# A helical minibinder against PTS sugar transporter subunit IIA

A loop methionine, with histidines and small hydrophobic side chains nearby, marks this site on PTS sugar transporter subunit IIA from Arcanobacterium.

Target sequence: MFNIFKRHSGDSPLSHQVDVFSPVPGKLSPLERVPDPTFAGGHMGKGFAVLPESNEFCAPISGEITMIAGTHHAFTVRSEGGAEVLVHIGVNTVGLGGVGFSAVAELGQKVEAGDPVLRIDDTVAQRAVSMLTPVVVTSLVSYAASEPNLEAGAGEPVMVLMPSA

Starting binder, 89 residues: MKKKKEERKKREKMRKKLLKLLRKKAKKNKGNKKAYEFLQLLIKLLEKAKRLDDDIDDDDDDDQGKITQAYIEETAMRFRFFLEKYVGV

Co-folded model of the target and the binder:
Amino acid sequence: MFNIFKRHSGDSPLSHQVDVFSPVPGKLSPLERVPDPTFAGGHMGKGFAVLPESNEFCAPISGEITMIAGTHHAFTVRSEGGAEVLVHIGVNTVGLGGVGFSAVAELGQKVEAGDPVLRIDDTVAQRAVSMLTPVVVTSLVSYAASEPNLEAGAGEPVMVLMPSA
Amino acid sequence: MKKKKEERKKREKMRKKLLKLLRKKAKKNKGNKKAYEFLQLLIKLLEKAKRLDDDIDDDDDDDQGKITQAYIEETAMRFRFFLEKYVGV
Repeated sequence: MFNIFKRHSGDSPLSHQVDVFSPVPGKLSPLERVPDPTFAGGHMGKGFAVLPESNEFCAPISGEITMIAGTHHAFTVRSEGGAEVLVHIGVNTVGLGGVGFSAVAELGQKVEAGDPVLRIDDTVAQRAVSMLTPVVVTSLVSYAASEPNLEAGAGEPVMVLMPSA
Repeated sequence: MKKKKEERKKREKMRKKLLKLLRKKAKKNKGNKKAYEFLQLLIKLLEKAKRLDDDIDDDDDDDQGKITQAYIEETAMRFRFFLEKYVGV
């Protein structure tokens, strides 16, 4: 039996593309609208923001959960190719001390985009400075990121990460 | 009581260690405007943790200590992203 990939020049380009989805339904905004200078100034990476219309925050990419904040307000997922995406629920929400936040996934868990990772209760939005939620690509080694598509609908990627040679 | 005092000492040790690292990286990166600016923002975030712990008068509320710890951990998380962006050459 021949190996089906033996006629390629190497790895399949499609297996290295990373689609980045919004972690939650809601209105998409430019990252610079986030009232936190480390996000708005681009220091954390390229990305977008979403104003959530749901209490369940899902993996924005397929891969492995590499960090969940101890207060459950933020998490990262790393793709097989090494791209890493951070979801940080709201602004200054670290100051809420984890009250109303919970994790529904575990550190090291393999996830598909759309799998639930964090949840909030109804009180978080009432206490947060802003619920505007940055989603940033924190590791782009070997990838080029598209500009965010702020008109992306449900099930459409907001950003696409392509391997860069 | 003794437990709370030991926990505060641990937080202060962690905060000082992280602050030392941030300041060392800031000095090394003075010639890179964006890297320096990011590190200064992290130092500022970490100083908020100190003010919370220095909020005195033996308000030894467990919730206050948890929030202080969370700010230290938030700063450490953001510093990891600095390292990956500016040092992971």

The binder meets the site with its second and third helices. Every structure and outcome here is computed, and none comes from an assay. Each round makes substitutions in the best design so far, and only improvements are carried forward.

## Round 1: His78 and Met81

With histidine in place of Arg78 and methionine in place of Phe81, predicted affinity is reduced. In the third helix, binder position 78 gives up a salt bridge to target Asp36 and a hydrogen bond to target Thr38. Met81 keeps most of the ring's packing but loses target Thr76. Either change could be responsible.

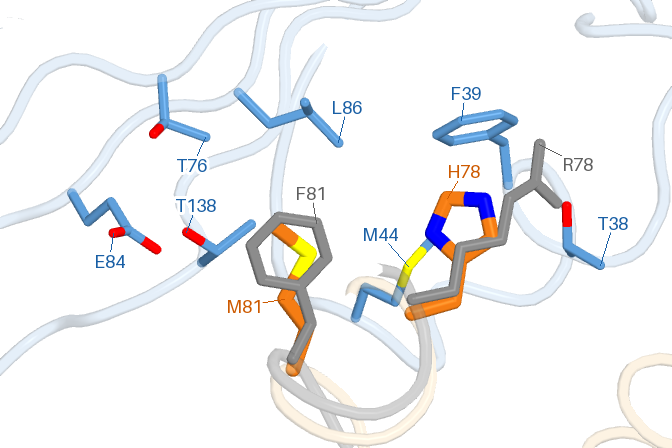
Binder His78 and Met81 near target Thr38, Met44 and Thr76, with old side chains gray, new ones orange and target residues blue. These views use one predicted model apiece and draw its polar contacts as dashes; the text goes by what most predictions agree on, which may be fewer bonds.

## Round 2: Leu37, Glu71 and Ser74

The model estimates that leucine in place of Glu37, glutamate in place of Tyr71 and serine in place of Glu74 greatly diminish binding. No reliable placement emerges. Previously, binder Glu37 lay against target His43, Tyr71 covered target Val94 and Gly95, and Glu74 hydrogen-bonded to target His73 and His88. Disturbing them together may remove too much support.

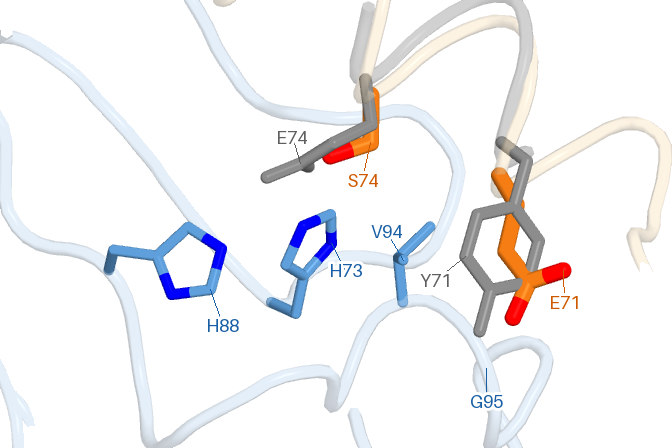
Binder Glu71 and Ser74 with target His73, His88, Val94 and Gly95.

## Round 3: Gln34 and Met70

Next come glutamine in place of Lys34 and methionine in place of Ala70, which together are predicted to hurt binding. Gln34 only grazes the target, as lysine did. Met70 presses on target Thr71, which alanine merely brushed, while binder Phe81 loses target Leu86. The added bulk may shift the third helix.

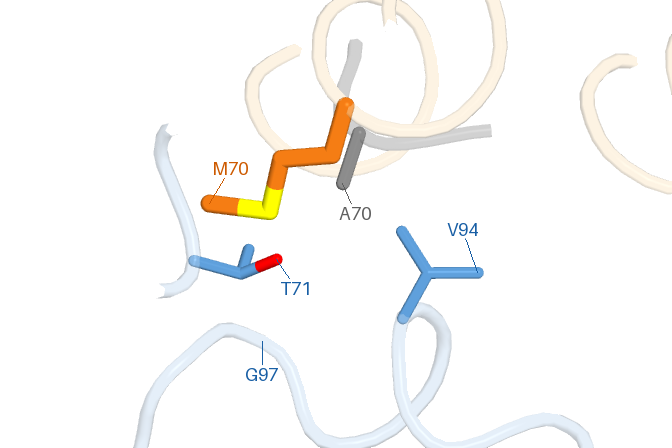
Binder Met70 near target Thr71 and Val94.

## Round 4: Leu71 and Ile78

Leucine in place of Tyr71 with isoleucine in place of Arg78 seems, in the prediction, to hurt binding. Leucine hardly reaches target Val94, where the broad ring covered both it and Gly95. Ile78 retains target Met44 but cannot make arginine's polar bonds.

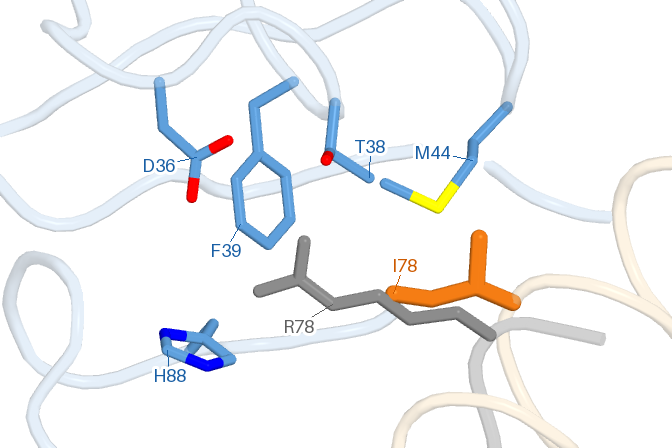
Binder Ile78 near target Asp36, Thr38 and Met44.

## Round 5: His41 and Phe70

Computationally, the binder carrying histidine in place of Leu41 and phenylalanine in place of Ala70 binds less favorably than the best design so far. His41 preserves the second helix's contact with target Pro37 and Thr38, though with a more polar group. Phe70 reaches target Thr71 and Gly97, but binder Ile67 loses target Gly95, again suggesting crowding.

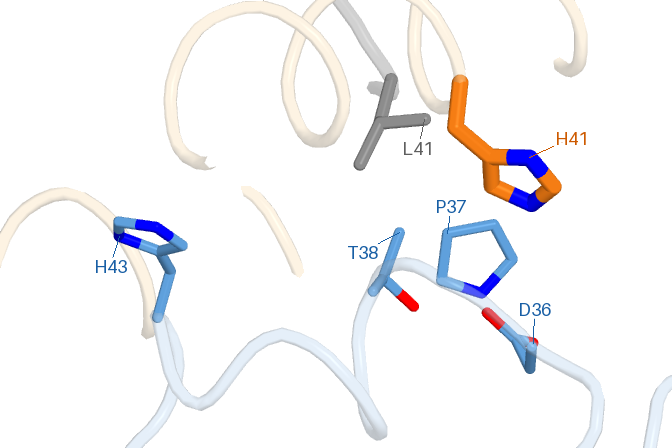
Binder His41 beside target Pro37 and Thr38.

## Round 6: Lys8, Ala52 and His78

With lysine in place of Arg8, alanine in place of Leu52 and histidine in place of Arg78, the target is expected to be bound about as well as before. Neither of the first two positions has a lasting target contact. His78 keeps only target Met44, so the salt bridge looks dispensable, which casts some suspicion on Met81 in round 1.

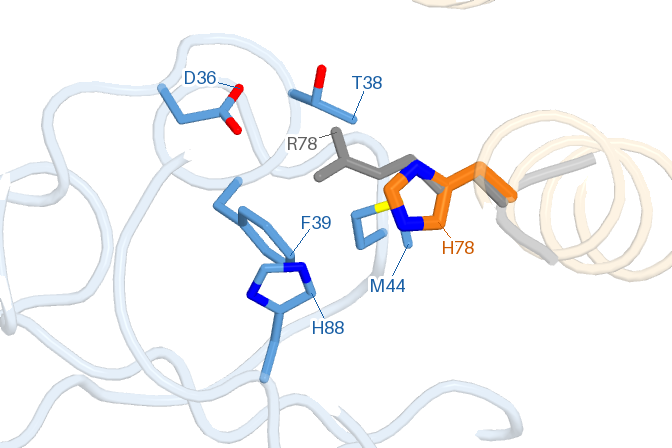
Binder His78 near target Asp36 and Met44.

## Round 7: Arg34 and Ala68

Predicted affinity improves with arginine in place of Lys34 and alanine in place of Thr68. Lysine only skimmed target His43, whereas arginine's longer side chain hydrogen-bonds to the backbone of target Gly41. Position 68 makes no stable contact either way. The new bond is a plausible cause, though it is not isolated, and both substitutions are carried forward.

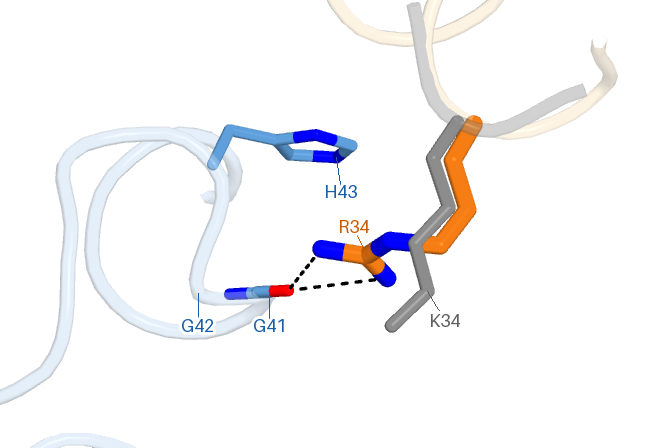
Binder Arg34 beside target Gly41 and His43.

## Round 8: Val74 and Tyr81

The model estimates that valine in place of Glu74 and tyrosine in place of Phe81 diminish binding. Valine still touches target Val94 but cannot hydrogen-bond to His73 and His88. Tyr81 trades target Thr76 and Leu86 for His43 and a bond to the Met44 backbone. Losing the histidine bonds may outweigh that gain.

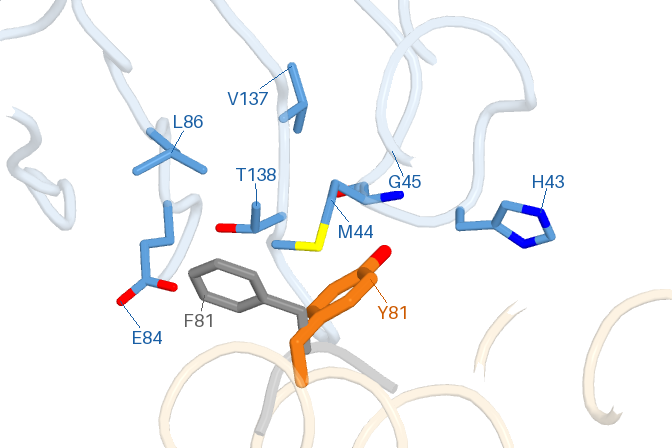
Binder Tyr81 among target His43, Met44, Leu86 and Thr138.

## Round 9: Ile37 and Lys81

Isoleucine in place of Glu37 with lysine in place of Phe81 leaves modelled binding about the same. Ile37 largely withdraws from target His43. Lys81 makes less packing than the ring, but its chain lies on target Met44 and its amine bonds to the Thr138 backbone. This position apparently need not be aromatic.

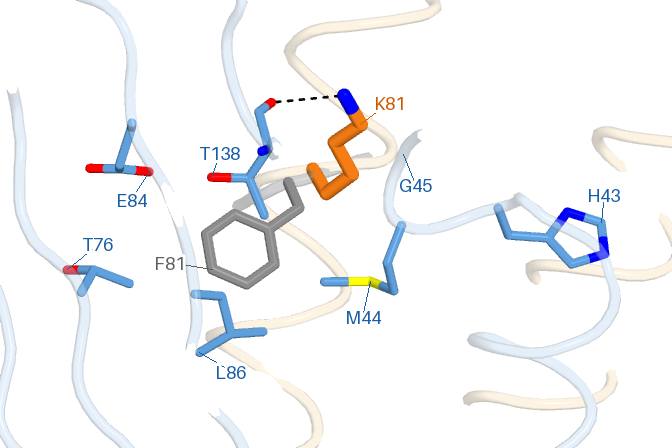
Binder Lys81 near target Met44 and Thr138.

## Round 10: Gly70 and Tyr78

Glycine in place of Ala70 and tyrosine in place of Arg78 seem not to matter for predicted binding. Gly70 still brushes target Val94. Tyr78 rests on target Thr38, Phe39 and Met44 and hydrogen-bonds to His88, perhaps offsetting the lost salt bridge.

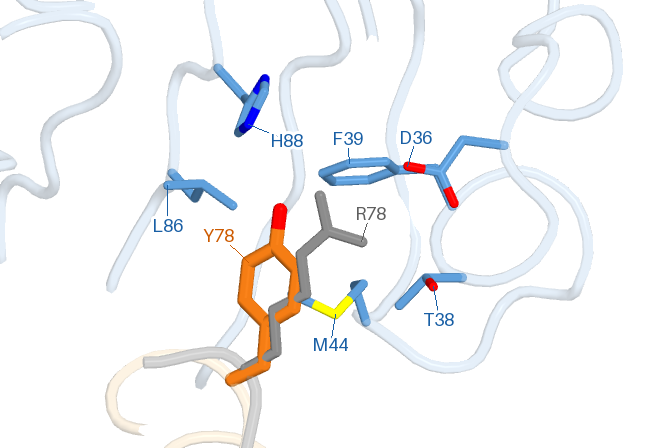
Binder Tyr78 among target Thr38, Phe39, Met44 and His88.

## Round 11: Gln14, Asp51 and Val81

Computationally, the binder carrying glutamine in place of Met14, aspartate in place of Arg51 and valine in place of Phe81 binds more favorably than the best design so far. Positions 14 and 51 have no persistent target contact. Val81 keeps target Met44 and Thr138 and releases Thr76 and Leu86, while binder Met77 picks up Leu86 and binder Arg78 picks up Phe39. A compact side chain may let the helix settle, but similar shifts accompanied round 9, so contacts alone do not explain the gain. All three substitutions are kept.

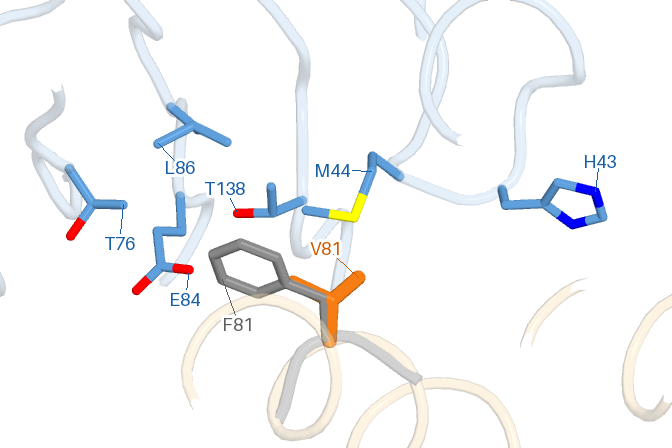
Binder Val81 near target Met44, Leu86 and Thr138.

## Round 12: Glu57 and Gly70

With glutamate in place of Asp57 and glycine in place of Ala70, the target should be bound about as well as before, by the model's estimate. Position 57 lies in a binder loop without regular target contact, and glycine gives up only a faint touch on target Thr71.

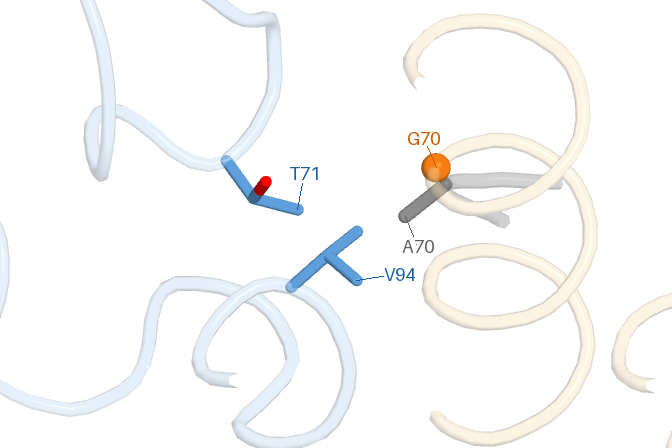
Binder Gly70 near target Thr71 and Val94.

## Round 13: Tyr78 and Arg84

Predicted affinity is essentially unchanged with tyrosine in place of Arg78 and arginine in place of Glu84. Tyr78 again exchanges target Asp36 for His88. Binder Glu84 paired with target Arg78 while sitting near target Glu84. Arginine swaps these roles, so one attraction still comes with a repulsion.

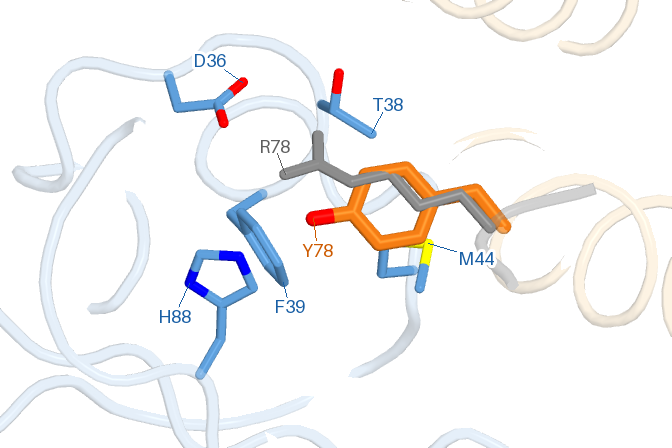
Binder Tyr78 near target Asp36, Phe39 and His88.

## Round 14: Lys38, Phe70 and Glu80

The model estimates that lysine in place of Phe38, phenylalanine in place of Ala70 and glutamate in place of Arg80 sharply diminish binding. Binder Phe38 spanned target Thr38, His43 and Met44, and lysine retains only His43. Phe70 again meets target Thr71 and Gly97, while position 80 has no steady partner before or after. Uncovering the methionine may compound crowding at 70.

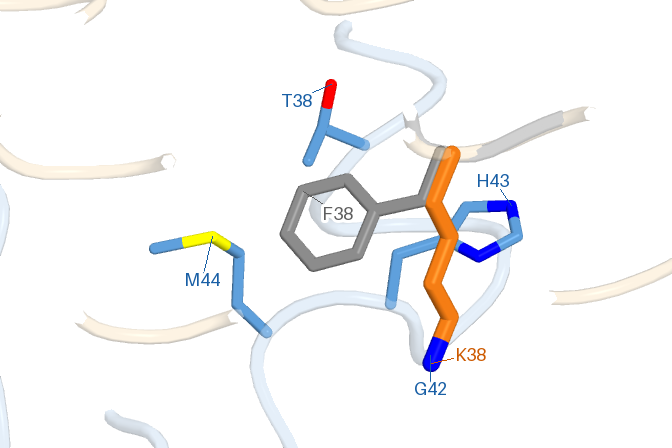
Binder Lys38 near target Thr38, His43 and Met44.

## Round 15: Gln21, Lys23 and Gly70

Glutamine in place of Leu21, lysine in place of Arg23 and glycine in place of Ala70 make no clear difference to predicted binding. The first two sit in the first helix, with no consistent target contact. Gly70 skims target Val94, and binder Glu74 loses its packing there at no evident cost.

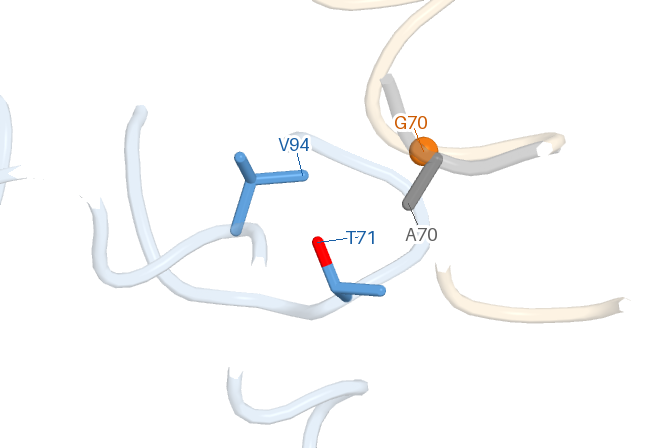
Binder Gly70 beside target Thr71 and Val94.

## Round 16: Ser1, Glu53 and Gly70

Serine in place of Met1, glutamate in place of Asp53 and glycine in place of Ala70 appear neutral for computed binding. Positions 1 and 53 do not engage the target, and Gly70 keeps its light touch on target Val94, suggesting that alanine's methyl adds little.

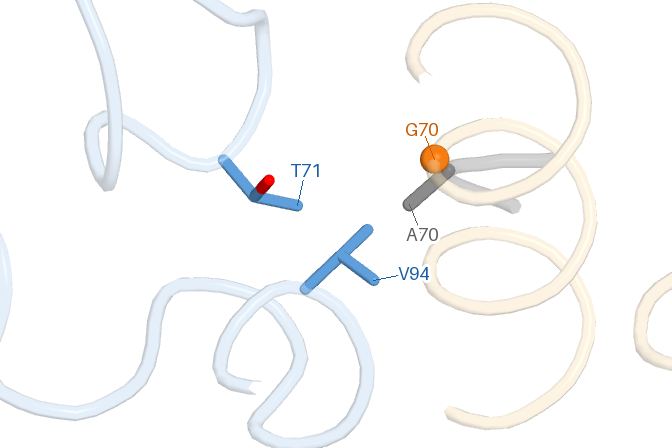
Binder Gly70 with target Thr71 and Val94.

## Round 17: Glu53 and Arg84

Computationally, the binder carrying glutamate in place of Asp53 and arginine in place of Glu84 binds comparably to the best design so far. Position 53 remains unengaged. Arg84 pairs with target Glu84, touches Ser139 and bonds to the Thr138 backbone, but the nearby target Arg78 may cancel the benefit.

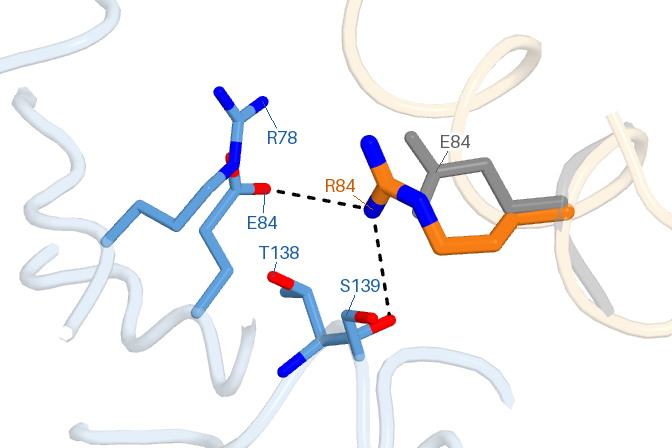
Binder Arg84 among target Arg78, Glu84, Thr138 and Ser139.

## The resulting design

The best design overall comes from round 11 and carries Gln14, Arg34, Asp51, Ala68 and Val81. It is predicted to bind better than the start, with a confidently modelled interface.

Final sequence: MKKKKEERKKREKQRKKLLKLLRKKAKKNKGNKRAYEFLQLLIKLLEKAKDLDDDIDDDDDDDQGKIAQAYIEETAMRFRVFLEKYVGV

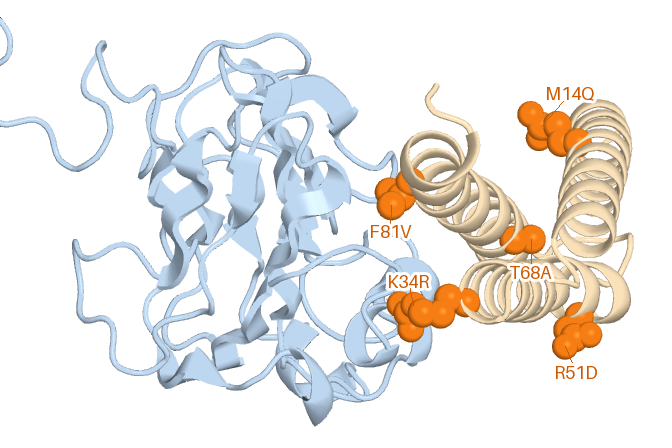
The final complex, with the target pale blue, the binder pale orange and side chains that differ from the start as orange spheres.

## What this target wants

The predictions favor nonpolar cover for target Met44 and the neighboring Pro37 and Thr38, supplied by binder Phe38, Leu41 and a compact Val81. Further along, they favor a broad ring at binder 71 over target Val94 and Gly95, and glutamate at 74 to bond with target His73 and His88. Binder Ile67 and Met77 extend the packing, and arginine at 34 reaches the target Gly41 backbone.

Binder 78 tolerates arginine, tyrosine or histidine, all of which touch target Met44, and 84 accepts either charge. Position 70 is best kept to alanine or glycine. The predictions disfavor bulk there, polar replacements at 38 or 41, and loss of Tyr71 or Glu74, although each of these preferences is inferred from substitutions made in combination.